# Fitting a nanobody to PqqD

A tyrosine on a strand of PqqD offered its aromatic ring to a nanobody's CDR3 loop, while nearby helices presented a mix of hydrophobic and charged side chains. This was the modelled binding site on coenzyme PQQ synthesis protein D from Actinomycetes. All structures and binding effects described here were computed, not measured.

Target sequence: MPDLARLDPAFPPVRPSRHVRATVTDDGAMLLDLRGRGRWYALPASGARWWRHLAAGATADQAAEAVAAHYRIDPTRVRADIQAMVADLLSRGLLEIVGRKRRRWWPW

Starting nanobody (VHH) sequence: QGQLVESGGGLVQPGGSLRLSCADAGDIFGDNGMAWYRQAPGKERELVARILTAGFIQYADFVKGRFTISRDNAKSTLYLQMNSLKPEDTAMYYCARAKSLVVSPDTAYYWGQGTRVTVSA

The two are predicted to dock like this:
Amino acid sequence: MPDLARLDPAFPPVRPSRHVRATVTDDGAMLLDLRGRGRWYALPASGARWWRHLAAGATADQAAEAVAAHYRIDPTRVRADIQAMVADLLSRGLLEIVGRKRRRWWPW
Amino acid sequence: QGQLVESGGGLVQPGGSLRLSCADAGDIFGDNGMAWYRQAPGKERELVARILTAGFIQYADFVKGRFTISRDNAKSTLYLQMNSLKPEDTAMYYCARAKSLVVSPDTAYYWGQGTRVTVSA
């Protein structure tokens, strides 16, 4: 499974979950999880900007760089906040990891 | 993570007003989810008001239009204007900042030290 060997552990390859309806503006985002009880989640303008770049096809890291550039903040500081957000979004199933193929150990 | 510093609490008569402030030195974007909670003696901490995305605001039912949450991003300061205060509003009031940029009803928070509000006849 060669396409996962070089991933940056801090930003796995992620995409918006198919089960999320997002409403994104310059002032923020509302994420509705369509599974189960229909929980909602909110992102501030910074998180919404990240989400918009990701949804448009950017990698998580490219989206984080775009946020850092917009706010003119040291990318290292921005990356820490984005990593916490990504972990939170993954834990809630609002992001999915892309290209997760199984490993196998196979029997072959 | 920054330090949350509340101020503006005090003793006030029923029907009076107070304005609480919370300075947030650690908010690098100036738009993290923030909230006010309160805790009366012997009770659990409860939500008072929360700022969500796009300026959307959520109030607890007991507020009934008496309190207004607002935010000055240039000063990194959250406010709670409290009007028509009642004795049952007596509590420690805590400023809270979301631990991540994601905000929801079950959001985990960093907490300030609190500011006391006493409403006494």

Numbering runs sequentially along each chain, without an antibody scheme. Each variant was built on and compared with the reference, the best design up to that point.

## CDR3 side chains and the CDR1 ring

The first variant changed serine 104 to tryptophan in CDR3, where the serine rested against the target's Tyr41. It was predicted to destabilize the complex greatly. No reliable binding pose emerged, but the bulky indole may have lacked room.

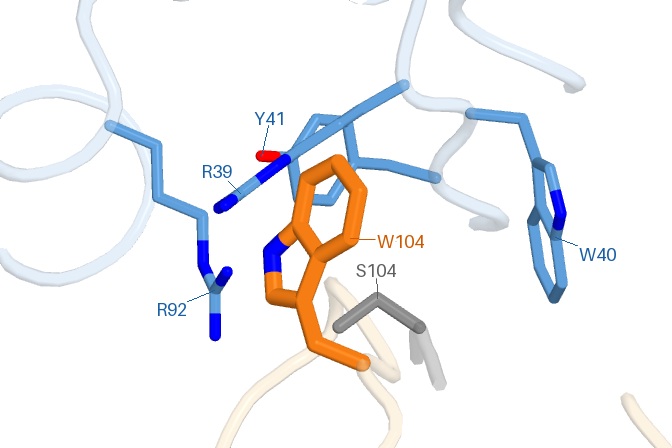
Serine 104 (gray) to tryptophan (orange), overlaid on the reference pose, with target Trp40, Tyr41 and Arg92 in blue. Dashes in these pictures mark polar contacts in a single prediction; a bond that most other predictions lack is treated as absent in the text.

Aspartate 106 to isoleucine replaced the salt-bridge partner of target Arg92. Strong destabilization was predicted, and the nanobody's placement became uncertain. Leaving that arginine without a countercharge was a plausible cause.

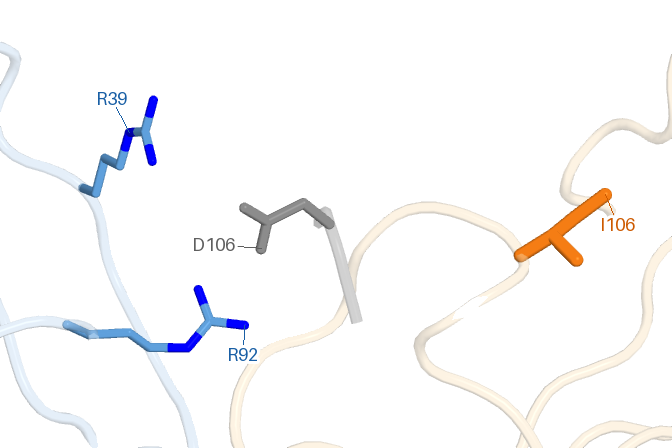
Aspartate 106 to isoleucine, overlaid on the reference pose, with target Arg39 and Arg92.

Phenylalanine 29 to glycine came together with serine 104 to threonine, beside target Tyr41. The phenylalanine, in CDR1, lay among the target's Ser46, Val67, Tyr71, Ile73, Val78 and Asp81. The pair was predicted to destabilize the complex and gave no dependable pose. Glycine would have left that pocket empty, though the threonine may also have contributed.

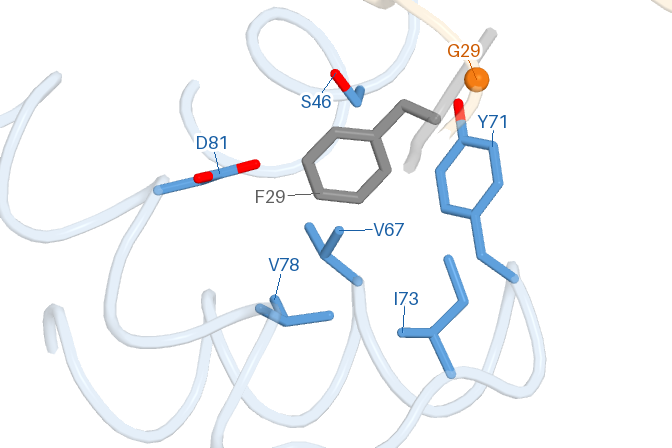
Phenylalanine 29 to glycine, overlaid on the reference pose, with target Val67, Tyr71, Ile73 and Val78.

Leucine 101 to aspartate altered a CDR3 side chain nestled against target Pro44 and Met85. The model predicted a much less stable complex and could not place the nanobody with confidence. Burying a charge against those nonpolar residues was probably costly.

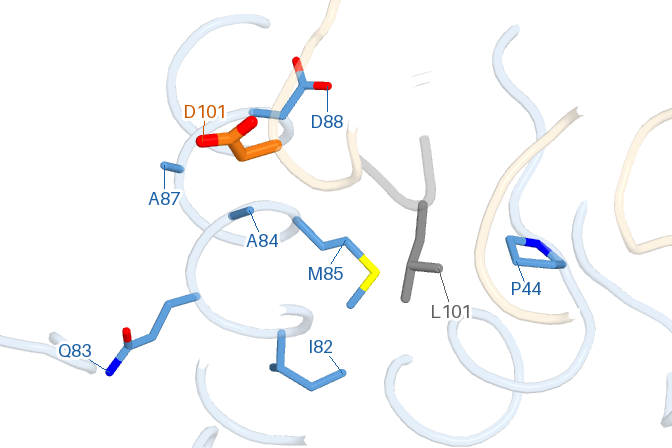
Leucine 101 to aspartate, overlaid on the reference pose, with target Pro44, Met85 and Asp88.

Phenylalanine 29 to asparagine changed only the ring in the pocket around target Val67 and Tyr71. This was predicted to destabilize the complex, again without a trustworthy pose. A small polar amide seemed a poor match for the largely hydrophobic lining.

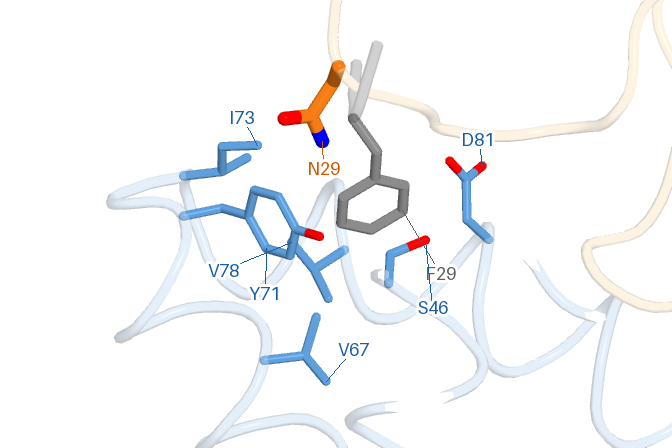
Phenylalanine 29 to asparagine, overlaid on the reference pose, with target Val67, Tyr71, Ile73 and Val78.

Another variant combined valine 102 to isoleucine with aspartate 106 to asparagine. The valine touched target Tyr41, Leu43, Asp88 and Leu89, and the aspartate paired with target Arg92. Destabilization was predicted, so the starting design remained the reference. The pose was uncertain, and although the lost charge was a reasonable suspect, the two effects could not be separated.

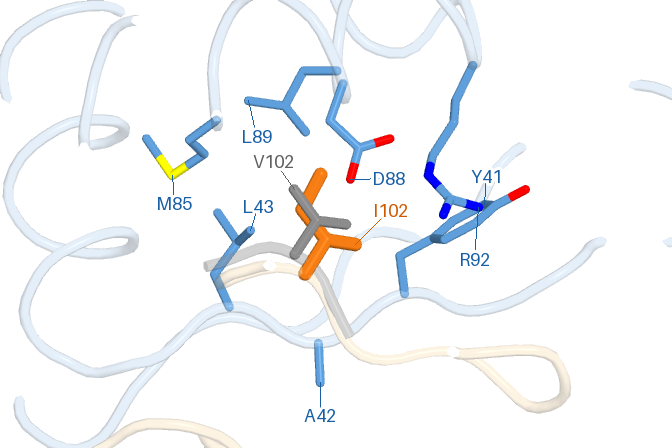
Valine 102 to isoleucine, with target Tyr41, Leu43, Asp88 and Leu89.

## The Asp81 helix and the strand edge

Asparagine 32 to arginine changed a CDR1 residue with no lasting hold on the target. It was predicted to stabilize the complex greatly, and this variant became the reference. Arg32 formed a salt bridge with target Asp81, probably because it had the reach and positive charge that asparagine lacked.

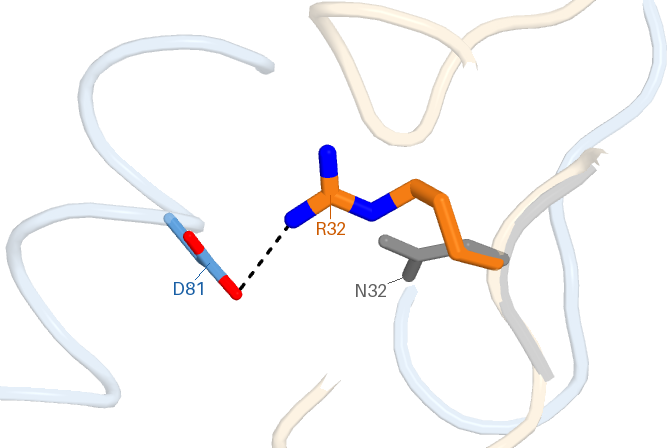
Asparagine 32 to arginine, with target Asp81.

With Arg32 carried forward, valine 103 to threonine altered a CDR3 residue whose backbone hydrogen-bonded to that of target Ala42. Predicted stability was essentially unchanged, and the valine stayed. The bond survived, and the backbone of nanobody Ala25 gained one to target Arg77. A main-chain contact could presumably tolerate a side chain of similar shape.

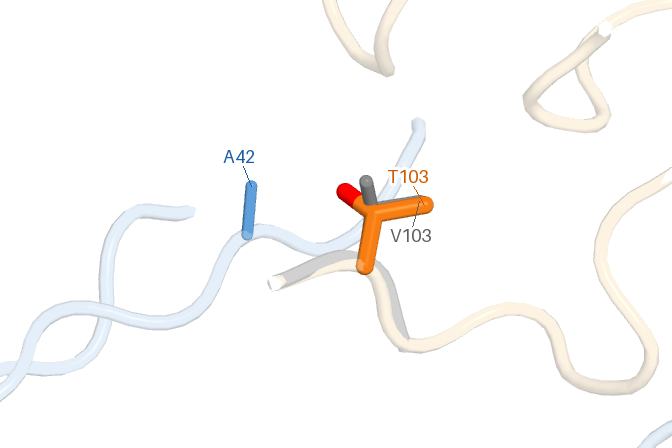
Valine 103 to threonine, with target Ala42.

Isoleucine 28 to leucine reshaped a CDR1 side chain lying against target Ile73, Arg77, Val78 and Asp81. The complex was predicted to be about as stable, and the reference stood. Leucine kept all but the Asp81 contact, while nanobody Ser100 picked up target Ala84. Either isomer apparently covered this patch adequately.

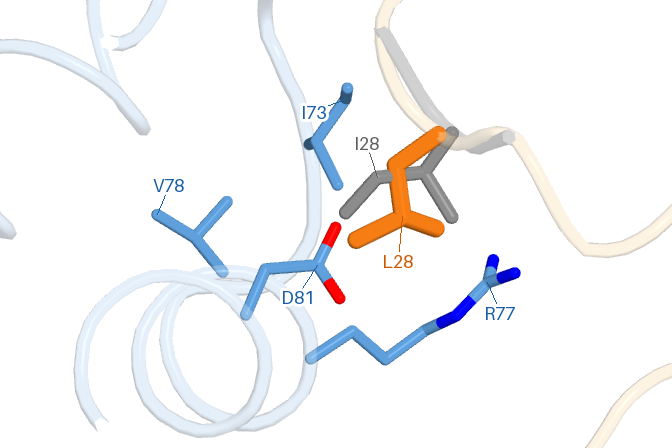
Isoleucine 28 to leucine, with target Ile73, Arg77, Val78 and Asp81.

Aspartate 31 to glutamine fell where CDR1 met the start of a target helix. The aspartate touched target Pro44 and hydrogen-bonded to the backbone of Ala45 and Ser46, as well as the Ser46 side chain. The mutation was predicted to destabilize the complex severely. Yet glutamine kept those contacts and added a hydrogen bond to target Tyr71. Elsewhere, nanobody Ile28 lost target Ile73, and nanobody Asp27 approached the like-charged target Asp81. A helix's amino end favors short, negatively charged partners, which may explain why hydrogen bonds alone fell short.

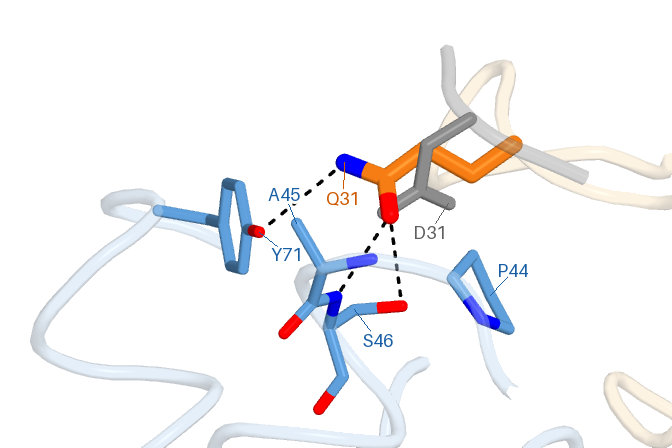
Aspartate 31 to glutamine, with target Pro44, Ala45, Ser46 and Tyr71.

## CDR2 and the patch around Leu43

Phenylalanine 56 to glutamate replaced a CDR2 residue without a consistent target partner. The prediction hardly moved, and the mutation was not kept. Glutamate found no partner either, which likely explained the tolerance, although nanobody Ser100 gained contact with target Ala84.

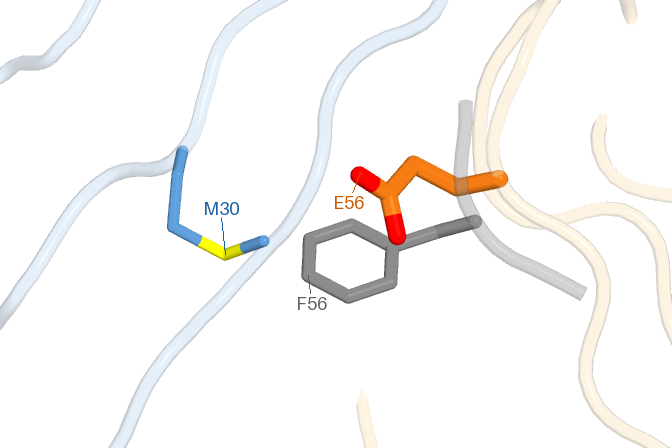
Phenylalanine 56 to glutamate, with target Met30.

Valine 102 to methionine lengthened the side chain among target Tyr41, Leu43, Asp88 and Leu89. It was predicted neither to stabilize nor to destabilize the complex appreciably, leaving the reference in place. Methionine kept the same neighbors, probably helped by its flexibility, and nanobody Leu52 and Pro105 came against target Trp40.

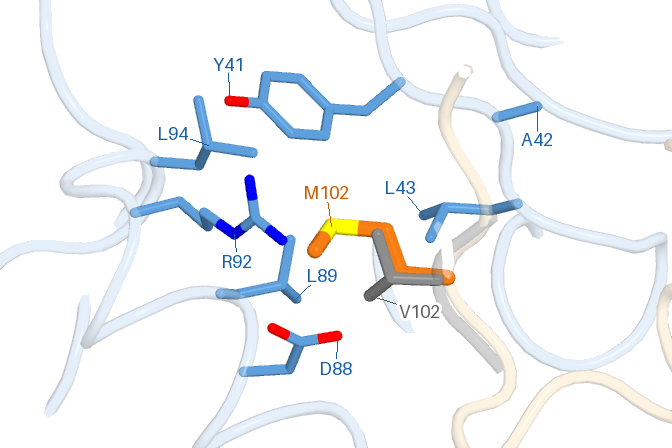
Valine 102 to methionine, with target Tyr41, Leu43, Asp88 and Leu89.

Valine 102 to tryptophan, in that same patch, was paired with serine 100 to methionine, where the serine touched and hydrogen-bonded to target Asp88. Together they were predicted to destabilize the complex sharply. Met100 lay against target Ala84 and Asp88 without that bond. Trp102 bonded to Asp88 instead and traded target Leu89 for Arg92. Nanobody Pro105 gained target Trp40, but Ile28 and Phe29 lost target Asp81, and Ala54 lost target Asp27. The combined bulk may have shifted the other loops.

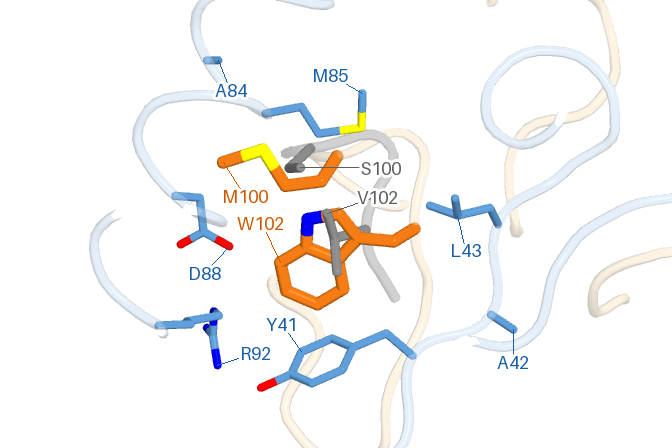
Valine 102 to tryptophan and serine 100 to methionine, with target Tyr41, Leu43, Ala84, Asp88 and Arg92.

## The helix tip at Ala45 and Ser46

Aspartate 31 to valine put a nonpolar group in place of the hydrogen-bond partner of target Ala45 and Ser46. A large destabilization was predicted. Valine only grazed target Pro44, and nanobody Ile28 lost target Ile73, Val78 and Asp81, although nanobody Leu52 and Pro105 reached target Trp40. Without a side chain able to cap the helix, CDR1 probably loosened.

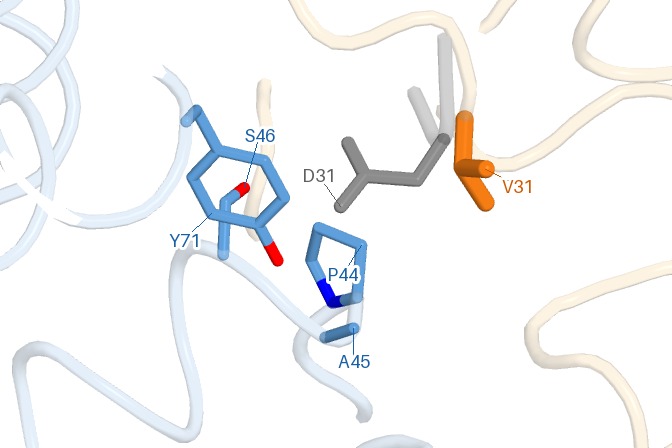
Aspartate 31 to valine, with target Pro44, Ala45, Ser46 and Tyr71.

Aspartate 31 to serine and serine 100 to tyrosine changed the partners of the helix tip and target Asp88, respectively. This variant was predicted to destabilize the complex heavily, and its pose could not be trusted. Lost charge at the helix, crowding by tyrosine, or both could have been responsible.

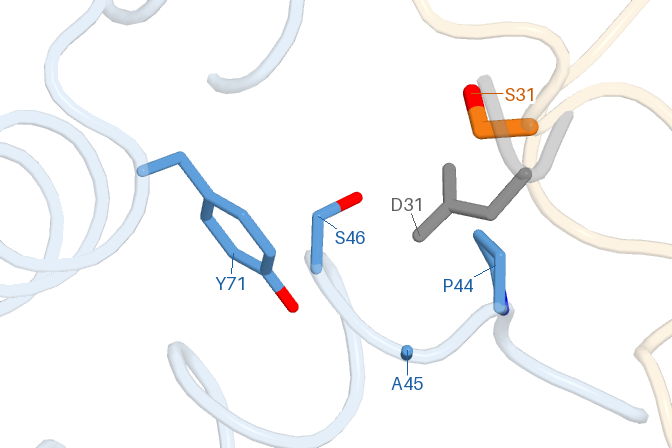
Aspartate 31 to serine, with target Pro44, Ala45, Ser46 and Tyr71.

Isoleucine 28 to tyrosine, on the patch around target Arg77 and Val78, accompanied aspartate 31 to threonine at the helix tip. The prediction was a destabilized complex. Tyr28 merely brushed Arg77, and Thr31 scarcely met target Pro44 and Ser46. In CDR2, Leu52 and Phe56 reached target Ala42, while Thr53 replaced Ala54 against target Asp27. Neither new side chain appeared well seated, so either could have contributed.

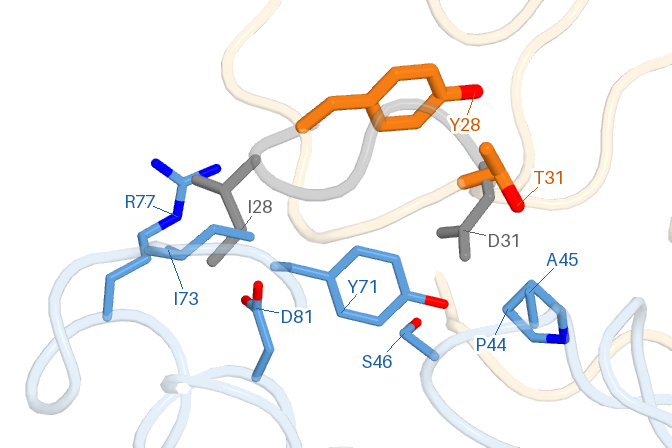
Isoleucine 28 to tyrosine and aspartate 31 to threonine, with target Pro44, Ser46, Ile73 and Arg77.

## Beside Tyr41 and Arg92

Glycine 55 to serine, at a CDR2 position with no persistent target contact, came with serine 104 to aspartate, against target Tyr41. The pair was predicted to stabilize the complex, and both mutations entered the reference. Asp104 kept the Tyr41 contact and took over the salt bridge to target Arg92 from nanobody Asp106, while nanobody Val103 settled against target Ala42. Ser55 found no regular partner. A better-placed charge was the likelier explanation, but neither mutation was tested alone.

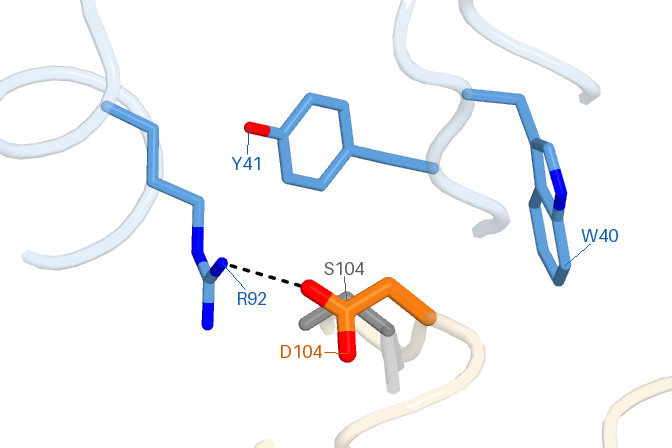
Serine 104 to aspartate, with target Trp40, Tyr41 and Arg92.

Aspartate 104 to histidine then changed this partner of target Tyr41 and Arg92. It was predicted to destabilize the complex greatly and was dropped. Histidine touched both residues and hydrogen-bonded to Arg92, but the salt bridge disappeared, as did nanobody Val103's packing against target Ala42. A larger, mostly neutral ring was apparently no substitute for a compact carboxylate.

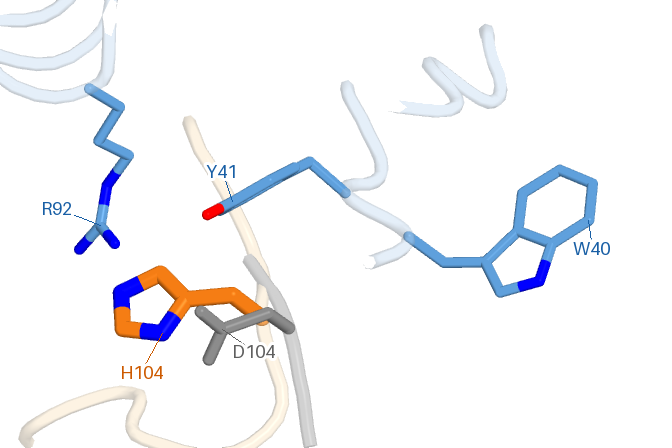
Aspartate 104 to histidine, with target Trp40, Tyr41 and Arg92.

## The whole interface

The highest-ranked design carried asparagine 32 to arginine, glycine 55 to serine and serine 104 to aspartate. Its interface was modelled with confidence, and its complex was predicted to be far more stable than the starting one.

Final nanobody sequence: QGQLVESGGGLVQPGGSLRLSCADAGDIFGDRGMAWYRQAPGKERELVARILTASFIQYADFVKGRFTISRDNAKSTLYLQMNSLKPEDTAMYYCARAKSLVVDPDTAYYWGQGTRVTVSA

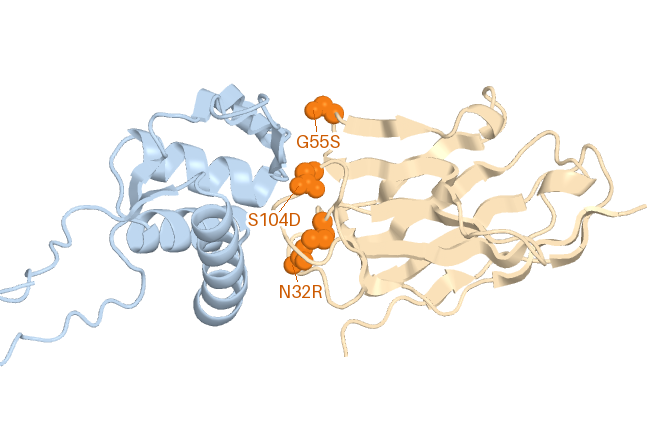
The final complex, with the target pale blue, the nanobody pale orange and side chains that differ from the start as orange spheres.

In CDR1, the predictions favored an aliphatic residue at 28, phenylalanine at 29 in the hydrophobic pocket, aspartate at 31 on the helix tip, and arginine at 32 opposite target Asp81. In CDR3, they favored leucine at 101, valine or methionine at 102, a backbone bond from 103 to target Ala42, and an acidic partner for target Arg92, supplied by Asp104 in the best design. Serine at 100 bonded to target Asp88, though its replacements were tested only alongside other mutations. Threonine at 103 and glutamate at 56 were tolerated.

The predictions argued against shrinking residue 29, replacing Asp31, putting an acid at 101, placing a ring at 104, enlarging 100 and 102 together, or leaving target Arg92 without a negative charge beside it.